Student: The target is prefoldin subunit beta from a Candidatus Aenigmatarchaeota archaeon: MTNTEDVQQILNKFQLYQQQMQNIVAQKTASSLELHEIKKALEEIEKTKEESVYKISGPILIKNSTEDVKKELKERDEILTVRIKSIEKQEKEIRAKMEELRKKLSELSAEGG

The starting design is a 94-residue minibinder: SPWHGRTIVIPLPSDNPRERAQNYLPFLAAILSLTEAGGRVEVDPEDVREAIEELRRMGVTEEDIERAADRIAVTPEQKEAMMEVMRRVLRRVQ

Predicted complex (target, then binder):
Amino acid sequence: MTNTEDVQQILNKFQLYQQQMQNIVAQKTASSLELHEIKKALEEIEKTKEESVYKISGPILIKNSTEDVKKELKERDEILTVRIKSIEKQEKEIRAKMEELRKKLSELSAEGG
Amino acid sequence: SPWHGRTIVIPLPSDNPRERAQNYLPFLAAILSLTEAGGRVEVDPEDVREAIEELRRMGVTEEDIERAADRIAVTPEQKEAMMEVMRRVLRRVQ
Repeated sequence: MTNTEDVQQILNKFQLYQQQMQNIVAQKTASSLELHEIKKALEEIEKTKEESVYKISGPILIKNSTEDVKKELKERDEILTVRIKSIEKQEKEIRAKMEELRKKLSELSAEGG
Repeated sequence: SPWHGRTIVIPLPSDNPRERAQNYLPFLAAILSLTEAGGRVEVDPEDVREAIEELRRMGVTEEDIERAADRIAVTPEQKEAMMEVMRRVLRRVQ
């Protein structure tokens, strides 16, 4: 016996998880792009012997100590790496919940059939 | 501006003579783009002068522009936008 109210509750929950997934993917994309920028910047830092470099941050271009920038970028790399791992864990959890709901809907459809 | 909101590092002066276009071109492009976007640009005027003089000497090619953009862009859209600003810099330098 299929309960229409149960099917609707599953569909509502699935839609909520889809919105959460869209937000999670956007966060992962943004963090991954920033991490890629950081790694390219660190590559440039490792190539140079100069004591100062120009750094862009937000709307500002300013000359900074190479060692200070290197420390800052390595710290940011570490923070972003951890953040991306956390986002990937959340992504897996939401995908698993959505797959469970998909199977439940499939089972309810088979019972009705 | 394709430089606005990014984390980009430009070593100047370049200690690799064969890659000076790869540093000076993005440097001047960042100055142009951020200034047009209302950004804050705090650069040593001597660094700007040296970058302009070196780019005039070098006969910068389209391949040089692409390589410079490849070193800093993280998406194809950023690369194309950065290349356009670099071309604008070269027209002004000459």

Where do they meet?

Tutor: The binder's first strand pairs with the target's strand at Y54 and I56, and its second pairs around target L61. Binder side chains also reach the target helix carrying E37, K40 and E44. All structures and binding effects here are computed predictions, not experimental findings. Each trial changes the binder and is compared with the reference, the best design so far.

Student: What does P13K do to complex formation?

Tutor: It is predicted to leave it unaffected, so the reference stays. Lysine rests against target E50 as the loop proline does, forming no salt bridge despite the opposite charges.

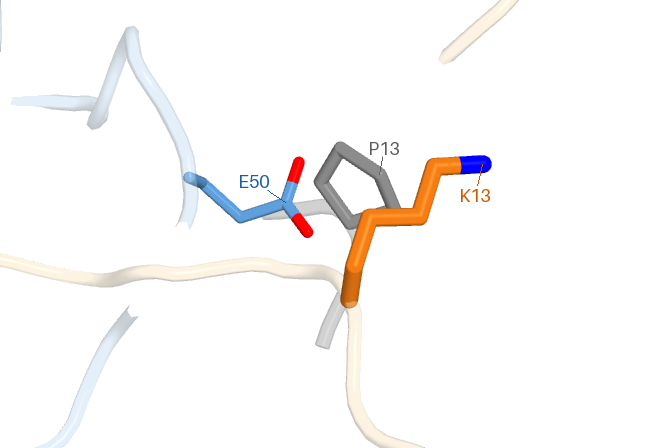
P13K beside target E50, with the old side chain gray, the new one orange and the target blue. Here and below, any dashes link polar atoms that lie close in one sampled model; the discussion ignores those that don't recur across predictions.

Student: If I8Y/R71D/V74N were made, would binding suffer?

Tutor: Yes, in the model. Y8 keeps the strand pairing with target I56. In the third helix, D71 replaces a salt bridge to target E44 with like charges, a plausible cost. N74 hydrogen-bonds to target E37 but gives up valine's packing on H36, E37 and K40.

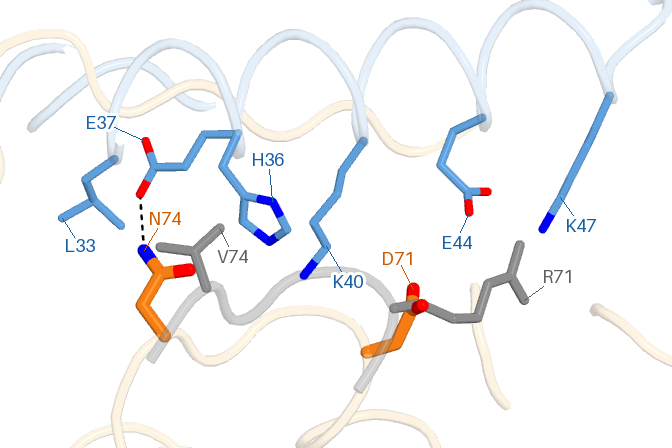
V74N and R71D with target L33, H36, E37, K40, E44 and K47.

Student: Consider T7K/D44Y/D47Q. Does it raise, lower or preserve binding?

Tutor: It lowers predicted binding sharply, leaving no reliable bound arrangement. In the reference, T7 meets target E37 and I38, both aspartates hydrogen-bond to target Y54, and D47 pairs with target K63. Disrupting that polar network could be responsible, though the changes cannot be separated.

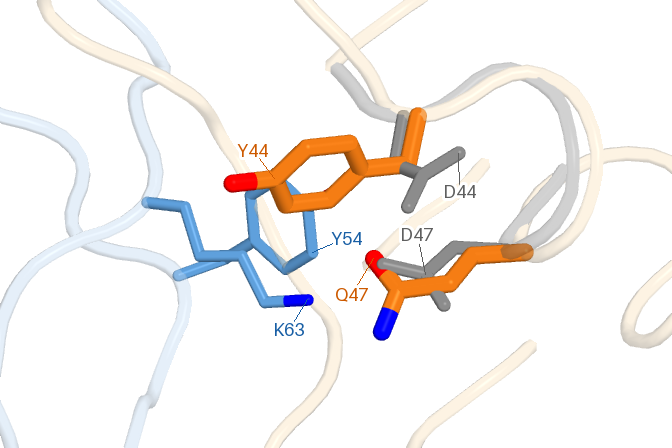
D44Y and D47Q laid onto the reference pose, with target Y54 and K63.

Student: Does P11D/F27K/L34T leave binding better or worse than the reference?

Tutor: Far worse, by prediction, and the binder cannot be placed with confidence. P11 normally lies against target E44, T48 and V53, while the first helix covers target Y54 with F27, and I56 and P59 with L34. Charged and polar replacements probably suit these largely nonpolar contacts poorly.

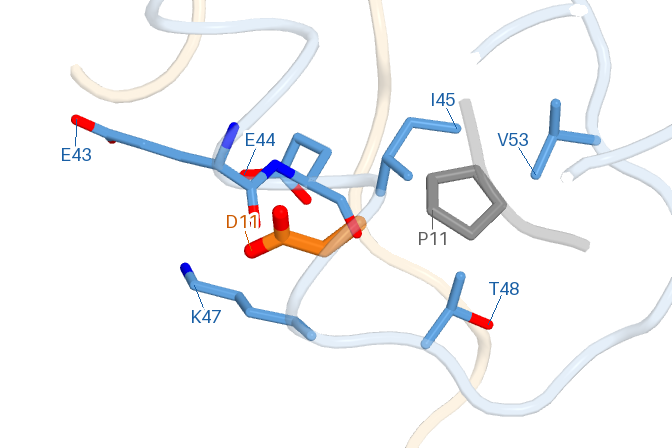
P11D laid onto the reference pose, with target E44, T48 and V53.

Student: Does binding survive A30G/R71D/I72M intact?

Tutor: No, it is expected to weaken. Binder positions 30 and 72 only graze the target before and after, while D71 again forfeits the salt bridge to target E44. That makes it a suspect, though glycine may also loosen the first helix.

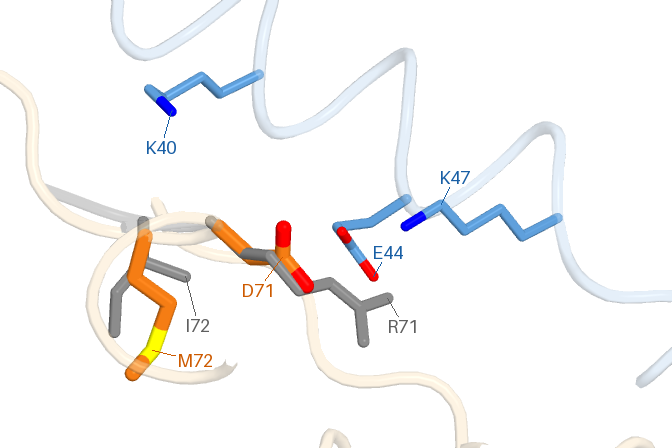
R71D and I72M with target K40, E44 and K47.

Student: Predict the effect of L12F/A30V/E42D on complex formation.

Tutor: Complex formation is predicted to be disfavoured. F12 still touches target Y54, and D42 keeps its contacts with target L61 and I62. V30 fits more closely against target I56 and L61, but binder L34 loses I56, so the added bulk may displace a neighbour.

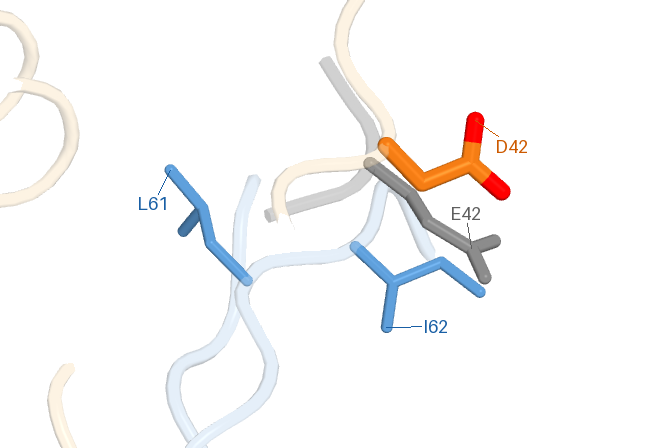
E42D with target L61 and I62.

Student: Would binding suffer with R40D/D44E/V74Q?

Tutor: Yes, severely in the model, which finds no convincing complex. In the reference, binder R40 pairs through its backbone with target P59 and L61, binder D44 bonds to Y54, and V74 sits on the target helix. Aspartate is a poor strand former and might unsettle the pairing, but any of these changes could contribute.

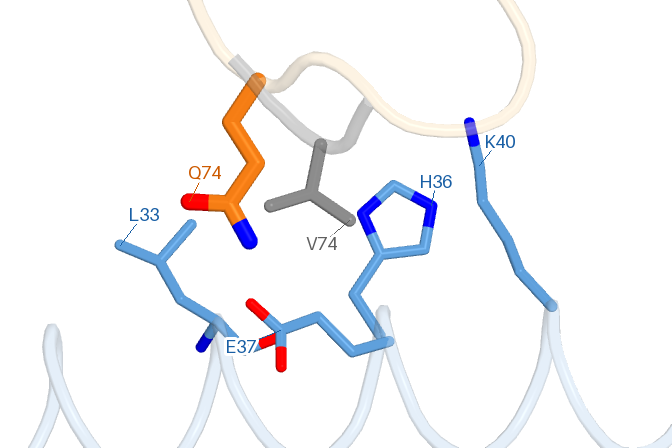
V74Q laid onto the reference pose, with target L33, H36, E37 and K40.

Student: Does W3A/P11A/I72A raise, lower or preserve binding?

Tutor: It preserves predicted binding, and the reference stands. A3 loses tryptophan's contact with target I56, A11 retains only target T48, and position 72 stays peripheral. Binder A30 now reaches I56, perhaps compensating. The original side chains appear dispensable.

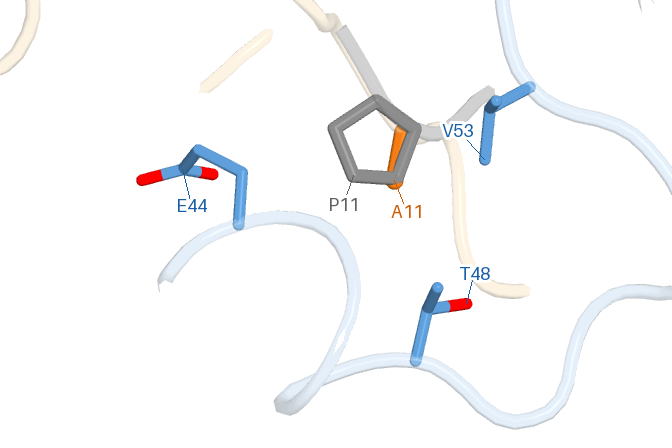
P11A with target E44, T48 and V53.

Student: Tell me whether H4L/P13K/M82S binds better or worse than the reference.

Tutor: Better, as computed, and it becomes the reference. L4, in the opening loop, lies on target P59 as histidine did, and may suit that nonpolar ring better. K13 stays against target E50, and position 82, in the fourth helix, has no lasting target contact either way. P13K alone is neutral, which points to the other changes or the combination, but the contacts do not settle it.

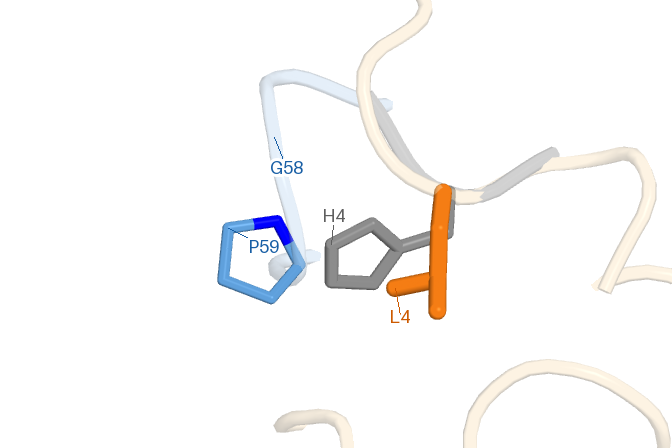
H4L with target G58 and P59.

Student: Does binding come through N16D intact?

Tutor: Yes, predicted binding is about the same, so the change is not kept. Neither side chain at this loop position steadily touches the target, which probably explains why the charge is tolerated.

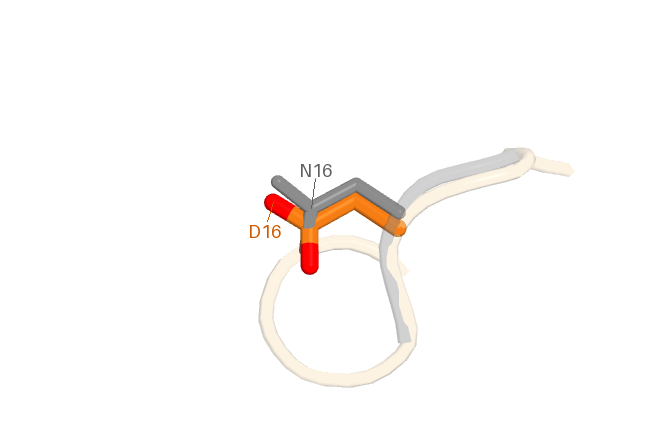
N16D, with no target residue near enough to draw.

Student: How does I8D/R71W/V74R affect complex formation?

Tutor: It is predicted to be strongly disfavoured. D8 keeps the backbone pairing but puts a charge against hydrophobic target I56. W71 still contacts target E44, without the salt bridge. R74 bridges to target E37, yet binder R6 loses its own bridge there, so the new pair seems merely to replace an old one.

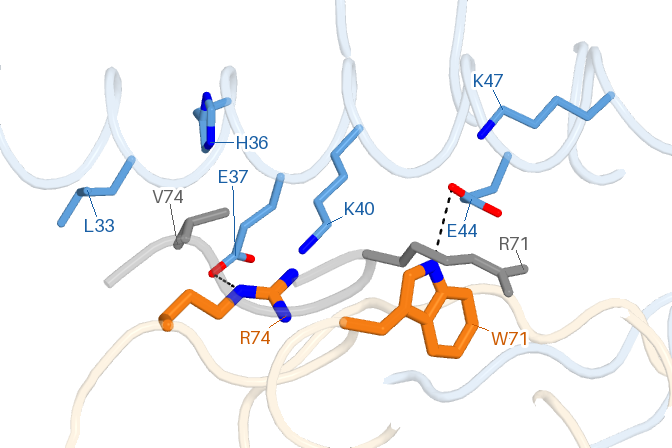
V74R and R71W with target H36, E37, K40 and E44.

Student: If W3F were made, would binding suffer?

Tutor: No, predicted binding improves, and this becomes the reference. Phenylalanine rests on target I56 as tryptophan did. Elsewhere, binder V9 gains contact with target E44 and binder L34 leaves target L61. The smaller ring may fit more comfortably, although alanine's earlier tolerance suggests a ring is not essential.

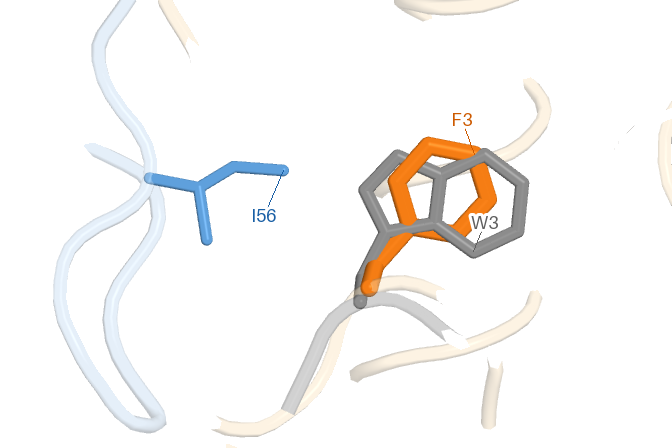
W3F with target I56.

Student: Consider I31L. Does binding rise, fall or hold?

Tutor: It holds in the model, and the reference stays. These similar side chains in the first helix both just brush target L61, so little seems to depend on their branching.

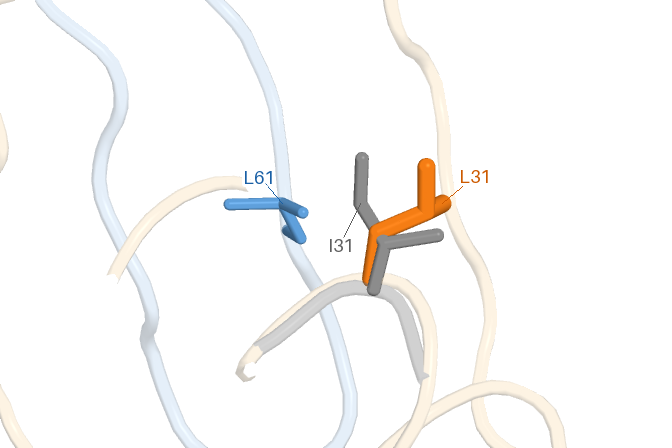
I31L with target L61.

Student: Is binding better or worse with F27Q/A30V/D70N?

Tutor: The prediction is far worse. Q27 still touches target Y54, but without an aromatic ring. N70 keeps the backbone bond to target K40. V30 extends from target I56 to L61, while binder F3 loses I56. This echoes the earlier A30V trial and hints at crowding, though losing F27 could matter as much.

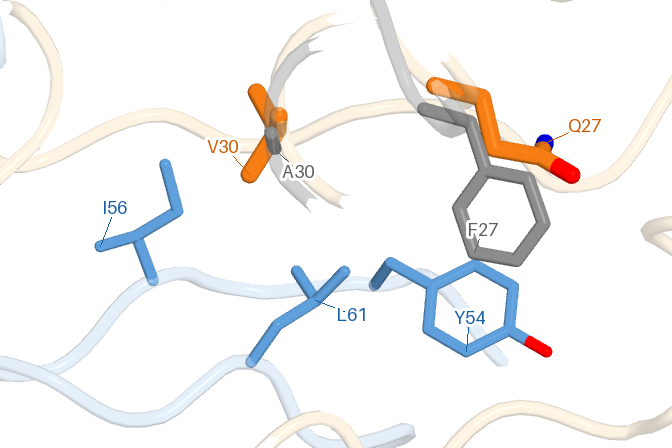
A30V and F27Q with target Y54, I56 and L61.

Student: Does binding survive T75L?

Tutor: Yes, it is predicted to be about equal, so the reference is unchanged. Leucine in this loop packs against target L33, which threonine only skims. Binder T7 and V74 lose contact with target I38 and K40 respectively, possibly offsetting the gain.

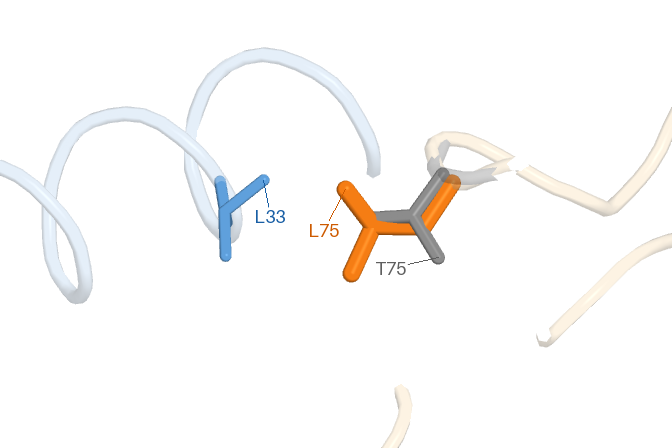
T75L with target L33.

Student: Predict what L12Y/K13R/E42L does to complex formation.

Tutor: The model disfavours it. Y12 and R13 still lie against target Y54 and E50, but the backbone hydrogen bonds both positions make to E50 in the reference disappear. L42 keeps the contacts with target L61 and I62, so the loop is the likelier cause.

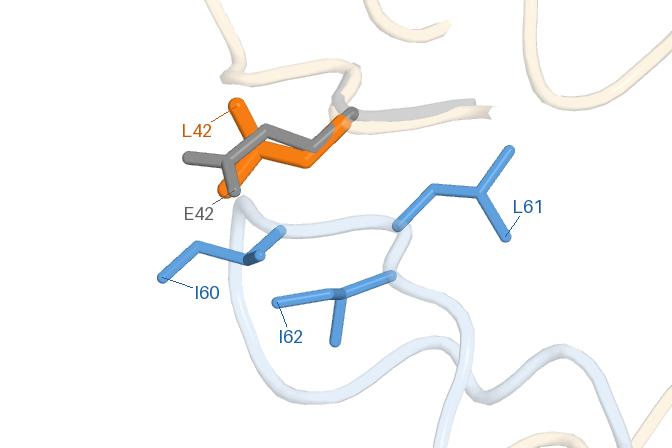
E42L with target I60, L61 and I62.

Student: Would L34I/D70E/A73N cost any binding?

Tutor: Yes, binding is expected to suffer. I34 still meets target I56, and E70 and N73 retain the backbone bonds to target K40. Binder R6 loses its backbone bond to target G58, and V9 leaves target E44, but the contacts do not show which change is responsible.

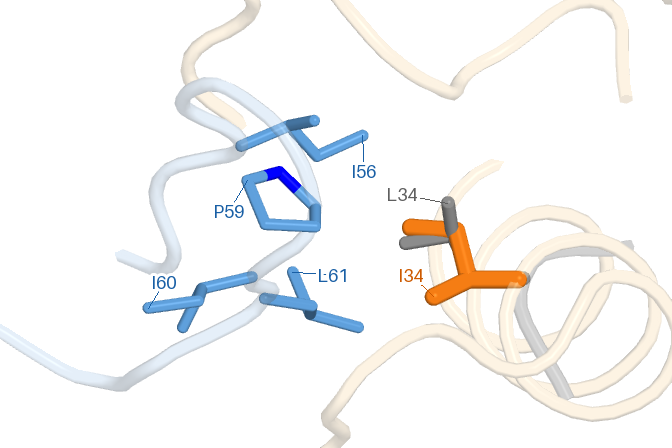
L34I with target I56, P59, I60 and L61.

Student: Which design is best overall?

Tutor: The one carrying W3F/H4L/P13K/M82S, predicted to bind far better than the start, with a confidently modelled interface: SPFLGRTIVIPLKSDNPRERAQNYLPFLAAILSLTEAGGRVEVDPEDVREAIEELRRMGVTEEDIERAADRIAVTPEQKEASMEVMRRVLRRVQ

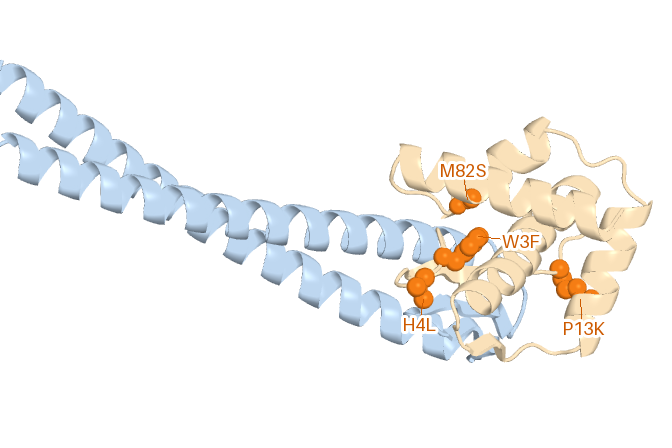
The final complex, with the target pale blue, the binder pale orange and side chains that differ from the start as orange spheres.

Student: What does this target want from a binder?

Tutor: The predictions favor backbone pairing through binder I8, I10, R40 and E42, with nonpolar cover around it: V9 against target A41, I45 and V53; L12 and F27 against Y54; F3, I8, a small A30 and L34 against I56; and L4 against P59. They also favor keeping binder R6, R71 and D47 opposite target E37, E44 and K63, binder D44 beside Y54, and V74 on the target helix.

They argue against charged or polar replacements in that nonpolar cover, an acid facing target E44, and larger residues at binder positions 12 and 30. Those warnings come from combined changes, so they are inferences about any single position.